# Designing an antibody Fv against a bacterial NIPSNAP family protein

How can a binder satisfy a surface where opposite charges sit side by side? This site on a bacterial NIPSNAP family protein combines a loop of alternating acidic and basic residues with a valine-rich strand and helical tyrosines.

Target sequence: MFLELRQYTTNPGQRDNWVQFMEETIIPFQVSKGMVIVGSFRGERERPDATQDENQYVWIRRFESESERERLYKAVYQSDEWVNNIAPRIPAMLDRDKIVVTRIEPTAASVIH

Starting Fv: VH: QVQLVQSGAEVKKPGSSVKVSCKASGGDSSIYFVSWVRQAPGQGLEWMGWINTDENWKNYAQKFQGRVIITADESSNTAYMELNSLKSEDTAVYYCAKQEGDGSRYRYSYNSSGMAIWGQGTMVTVSS VL: DIVLTQTPLSLPVSLGDQASISCRSSQSLVKSNGDTHLHWYLQKPGQSPKLLIYKVSNRASGVPDRFSGSGSGTDFTLKISRVEAEDLGVYFCSQESLNEPGTFGAGTKLELK

All structures and binding effects here are computed, not measured. HC and LC mark the binder's heavy and light chains, each numbered sequentially; residues without a chain label belong to the target. Each mutant is made from the baseline, the best design so far, and compared with it.

## LC L98G

Problem: In CDR-L3, LC L98 rests against target R96 and hydrogen-bonds to D97 through its backbone. What happens without its side chain?

Solution: Computed binding holds steady, and the baseline stays. Glycine keeps the backbone bond, while new hydrogen bonds from LC S32 and LC N33 may offset the lost packing.

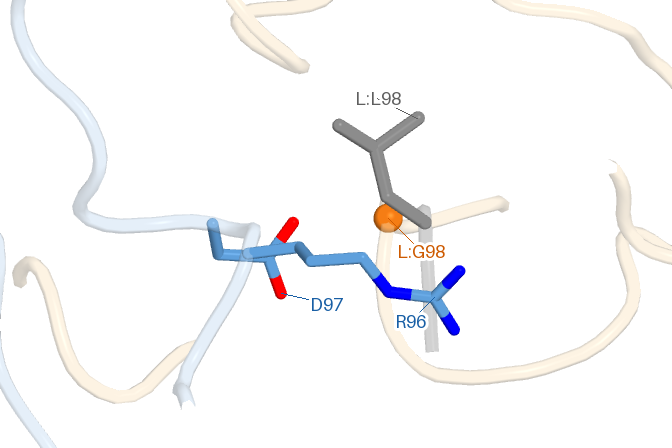
LC L98G beside R96 and D97, with the old side chain gray, the new residue orange and target residues blue. In every panel, a dashed line is a polar contact in that particular model; the discussion ignores those that don't recur across predictions.

## HC R105T

Problem: HC R105 in CDR-H3 makes a backbone hydrogen bond to target R103, but their positive charges lie close. How does neutral threonine compare?

Solution: The mutant ties in silico and is not kept. Threonine only grazes R103, so reduced repulsion and the lost bond may cancel.

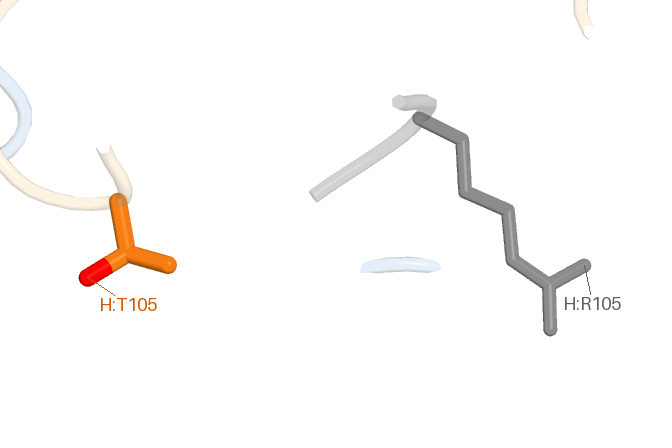
HC R105T, with the old binder overlaid on the new pose.

## HC Y106F

Problem: HC Y106 in CDR-H3 lies against target R103, their backbones hydrogen-bonded. Does its hydroxyl matter?

Solution: By the model, binding is about as likely, and the baseline stands. Phenylalanine preserves both interactions, suggesting that the hydroxyl adds little.

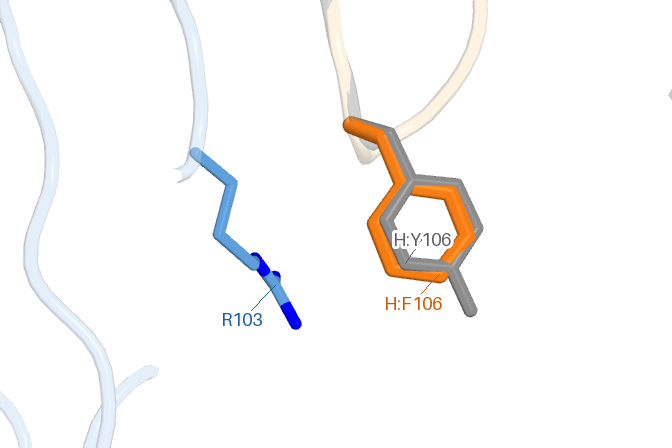
HC Y106F beside target R103.

## HC D54F/E55D and LC N99L

Problem: In CDR-H2, HC D54 forms salt bridges with target R6 and R69, and HC E55 with R6. LC N99 in CDR-L3 hydrogen-bonds to D95, D97 and the R96 backbone. What do two hydrophobic residues and a shorter acid do?

Solution: Computed binding goes down sharply, and the mutant is dropped. It cannot be placed reliably. Lost polar pairing is a plausible cause, though no single substitution can be blamed.

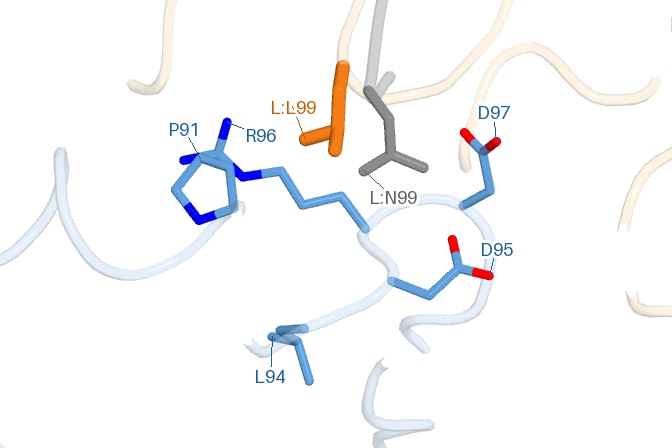
LC N99L overlaid on the earlier pose, near target P91 and L94 through D97.

## HC R105G/Y110K and LC N33I

Problem: In CDR-H3, HC R105 bonds to target R103 and HC Y110 touches D97, while LC N33 in CDR-L1 meets K98. What follows from replacing all three?

Solution: The model finds little difference, so the baseline remains. Glycine only brushes R103, lysine and isoleucine find no lasting partner, and backbone pairing with V101 and R103 disappears. New contacts from HC Y108 to I99 and LC L98 to R96 may compensate.

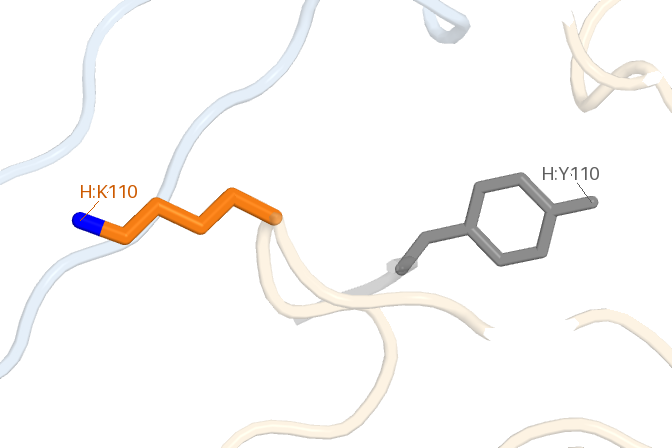
HC Y110K, with the old binder superimposed on the new pose.

## HC N56D/S109A/Y110K

Problem: HC N56 in CDR-H2 hydrogen-bonds to the backbone of target Y77, while HC S109 and HC Y110 in CDR-H3 touch V100 and D97, respectively. How do two new charges and an alanine fare?

Solution: The mutant greatly underperforms in silico and is discarded. No dependable pose emerges. Since HC Y110K was tolerated in another combination, suspicion leans toward the other substitutions; aspartate, for example, cannot donate a hydrogen bond as asparagine can.

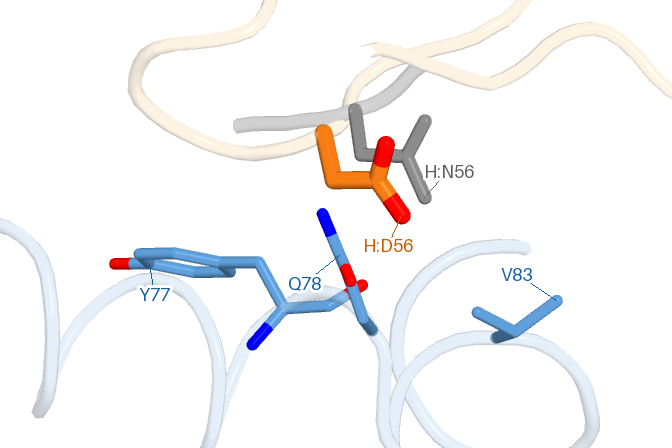
HC N56D near target Y77, Q78 and V83.

## LC L98N

Problem: LC L98 leans on target R96 and bonds to D97 only through its backbone. What does a polar side chain change?

Solution: Computed binding is about level, and leucine stays. Asparagine adds a hydrogen bond to D97, but the pose shifts: HC R107 gains a salt bridge to E66 while CDR-H3 loses backbone pairing with V101 and R103. These effects may balance.

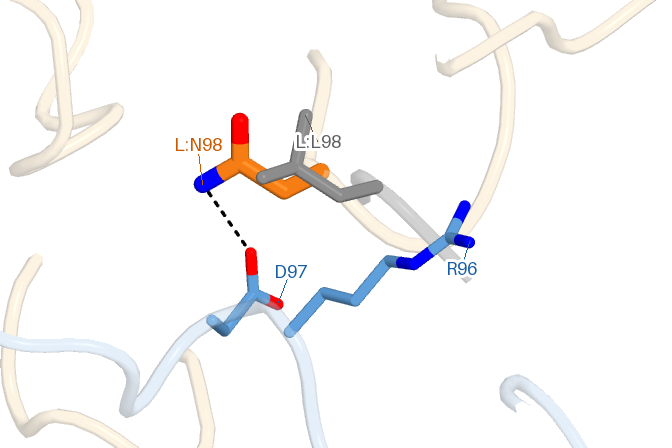
LC L98N beside target R96 and D97.

## HC F33L

Problem: HC F33 in CDR-H1 has no persistent contact with the target. Does a smaller hydrophobic residue make a difference?

Solution: This mutant outperforms in silico and becomes the baseline. Leucine makes no lasting contact either, but HC W50 now packs against R96, while LC N33 leaves K98. The benefit seems indirect, perhaps from giving the tryptophan room to settle.

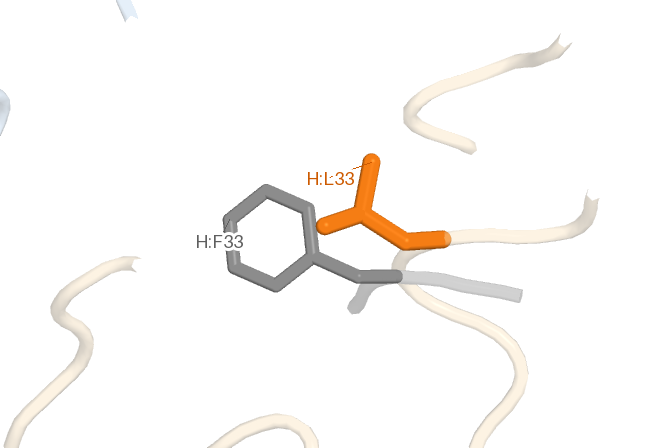
HC F33L, with no target residue near enough to draw.

## HC W57I/R107T/Y108T

Problem: HC W57 in CDR-H2 covers target R96 and I99. In CDR-H3, HC R107 hydrogen-bonds to T102, and HC Y108 both packs and pairs backbones with V101. How do smaller, branched residues perform?

Solution: Binding is far less likely, by the model, and the baseline is unchanged. The hydrogen bonds survive, but packing against I99 and V101 goes, as does the contact of HC W50 with R96. Aromatic bulk probably supplies coverage that these residues cannot.

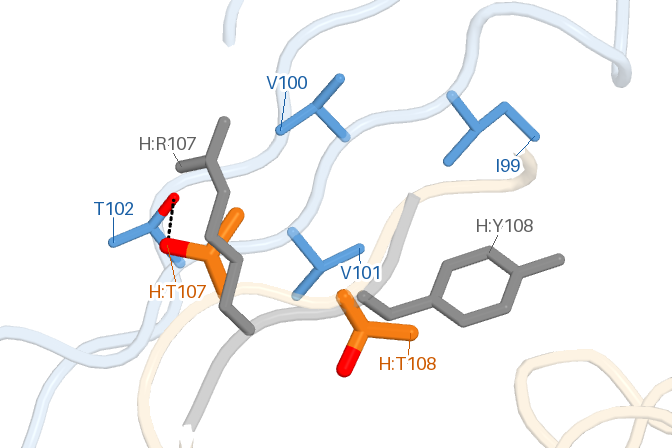
HC R107T/Y108T along target I99 through T102.

## HC E55I/Y108L/Y110H

Problem: HC E55 forms a salt bridge with target R6 and contacts Y77 and W82. HC Y108 lies along V101, and HC Y110 against D97. What if the acid and both tyrosines are replaced?

Solution: Computed binding drops steeply, and none of these substitutions is kept. Without a trustworthy pose the cause is uncertain, though isoleucine cannot pair with the charge of R6.

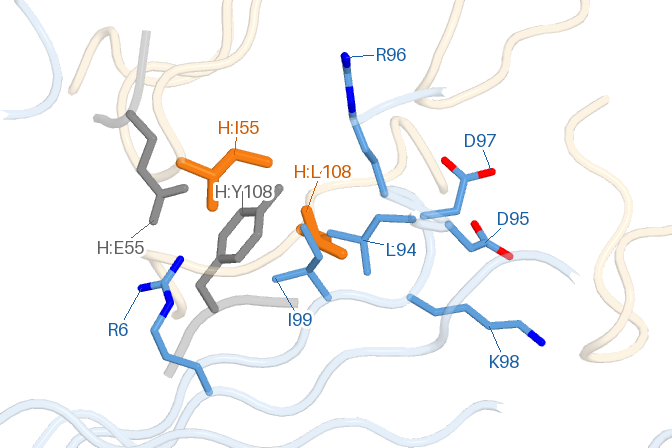
HC E55I/Y108L overlaid on the earlier pose, with target R6 and L94 through I99.

## HC K58E/Y106T/Y108N

Problem: HC K58 in CDR-H2 grazes target R96, while HC Y106 and HC Y108 pair with the backbones of R103 and V101. What comes of reversing a charge and removing two rings?

Solution: In silico, the mutant underperforms by a wide margin and is set aside. Its placement is unresolved. Losing the HC Y108 ring may contribute, as every mutant lacking it fares poorly, but that change is never isolated.

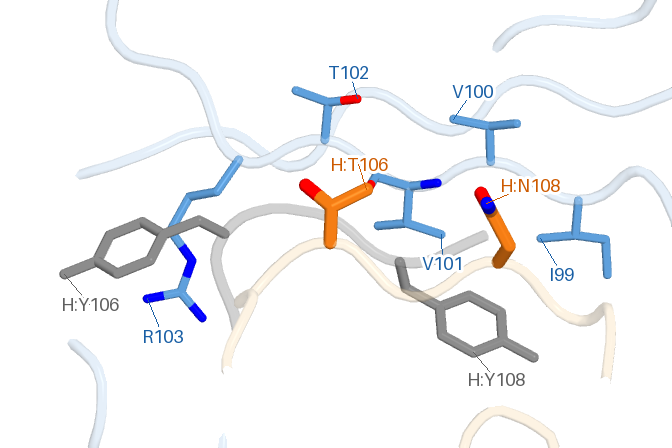
HC Y106T/Y108N superimposed on the earlier pose, along target I99 through R103.

## HC Y110Q and LC S32T/N99L

Problem: HC Y110 touches target D97, LC S32 in CDR-L1 hydrogen-bonds to K98, and LC N99 bonds to D95, R96 and D97. How does this charged loop receive new partners?

Solution: The model rates binding much less likely, so the baseline holds. No clear pose is found. Both mutants carrying LC N99L fall heavily, hinting that the amide matters, although each has other substitutions.

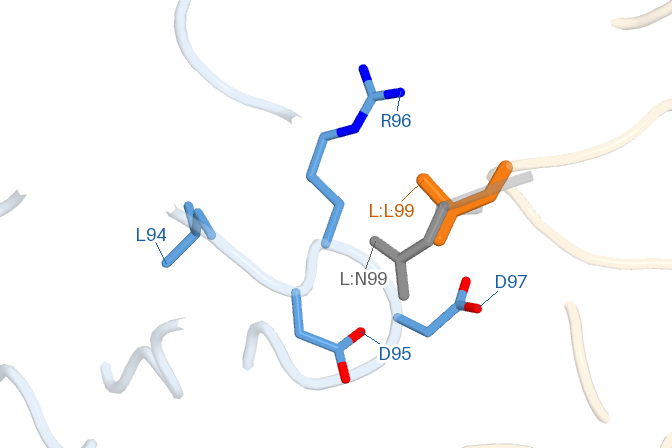
LC N99L near target L94 through D97.

## HC D54S and LC S32N/L98A

Problem: HC D54 now pairs with target R69 and touches Y73, LC S32 bonds to K98, and LC L98 contacts R96 and D97. What happens when two side chains shrink and one grows?

Solution: Computed binding goes up, and all three substitutions join the baseline. LC N32 reaches P12, hydrogen-bonds to D95 and holds K98 through its backbone. LC A98 fits against R96 and D97. HC S54 still touches Y73, framework residue HC E74 takes over the R69 salt bridge, and HC Y110 moves from D97 to pair backbones with I99. Broader engagement of the loop may explain the gain, but the credit cannot be divided.

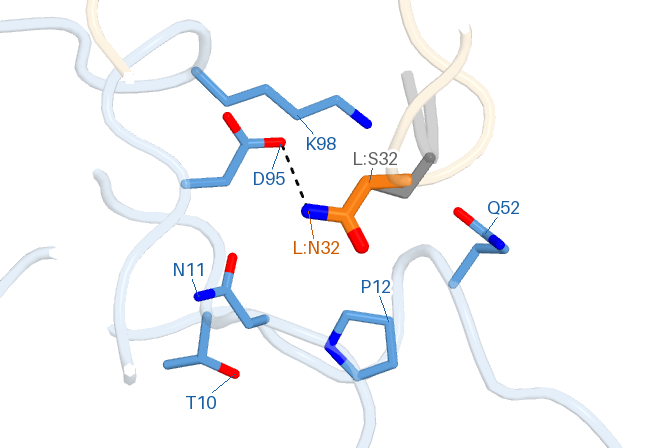
LC S32N near target P12, D95 and K98, with the old binder overlaid on the new pose.

## HC R107T

Problem: HC R107 hydrogen-bonds to T102 on the target strand. What does threonine do here on its own?

Solution: The mutant matches the baseline in silico and is not adopted. Threonine only skims the strand, and HC R105 loses its bond to R103. A new backbone bond between HC N111 and D97 may make up the difference.

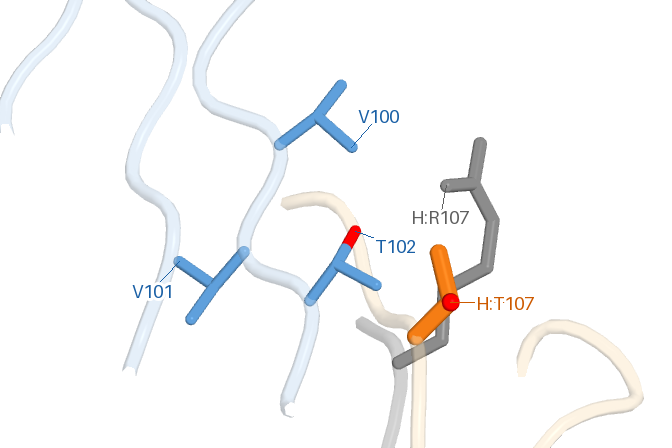
HC R107T beside target V100, V101 and T102.

## HC R107T and LC K31R/E100A

Problem: HC R107 bonds to target T102, whereas LC K31 in CDR-L1 and LC E100 in CDR-L3 have no regular target partner. How do the three substitutions behave together?

Solution: Computed binding goes down a long way, and the mutant is rejected. LC R31 gains a salt bridge to D97, but LC N32 loses P12, D95 and K98. Because HC R107T alone is neutral, the LC substitutions, by themselves or combined with it, probably disturb the fit at this loop.

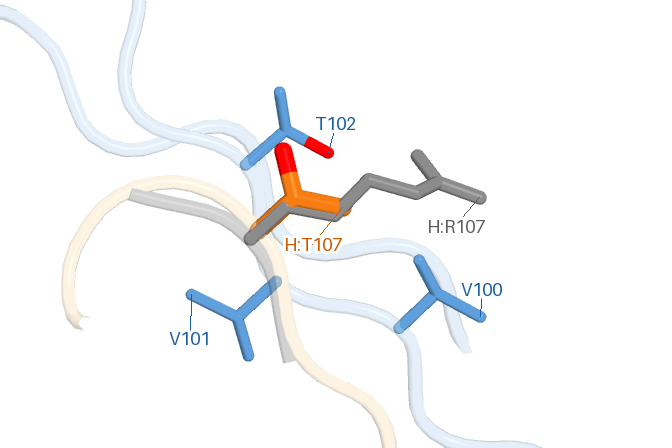
HC R107T with target V100 through T102.

## What this target wants

The best design carries HC F33L/D54S and LC S32N/L98A. It far outperforms the starting Fv in silico, with moderate confidence in its predicted interface.

Final Fv: VH: QVQLVQSGAEVKKPGSSVKVSCKASGGDSSIYLVSWVRQAPGQGLEWMGWINTSENWKNYAQKFQGRVIITADESSNTAYMELNSLKSEDTAVYYCAKQEGDGSRYRYSYNSSGMAIWGQGTMVTVSS VL: DIVLTQTPLSLPVSLGDQASISCRSSQSLVKNNGDTHLHWYLQKPGQSPKLLIYKVSNRASGVPDRFSGSGSGTDFTLKISRVEAEDLGVYFCSQESANEPGTFGAGTKLELK

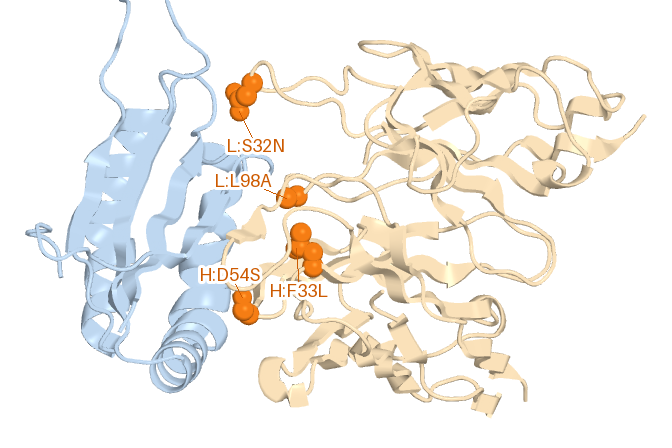
The final complex, with the target pale blue, the binder pale orange and the substituted side chains as orange spheres.

At the target's loop from D95 to K98, the predictions favor neutral hydrogen-bonding amides at LC 32 and LC 99. A small residue suffices at LC 98, whose backbone bond persists in every variant there. From I99 to R103, they favor backbone pairing with HC 106, 108 and 110, probably helped by an aromatic ring at HC 108. The arginines at HC 105 and 107 appear individually replaceable.

Elsewhere, the preferred model has acids at HC 55 and 74 facing R6 and R69, an amide at HC 56 for the Y77 backbone, tryptophan at HC 57 against R96, and leucine at HC 33 in indirect support. The predictions argue against stripping several aromatics at once, making the key polar contacts hydrophobic, or gaining a salt bridge at the cost of existing loop contacts, although these warnings all rest on combined substitutions.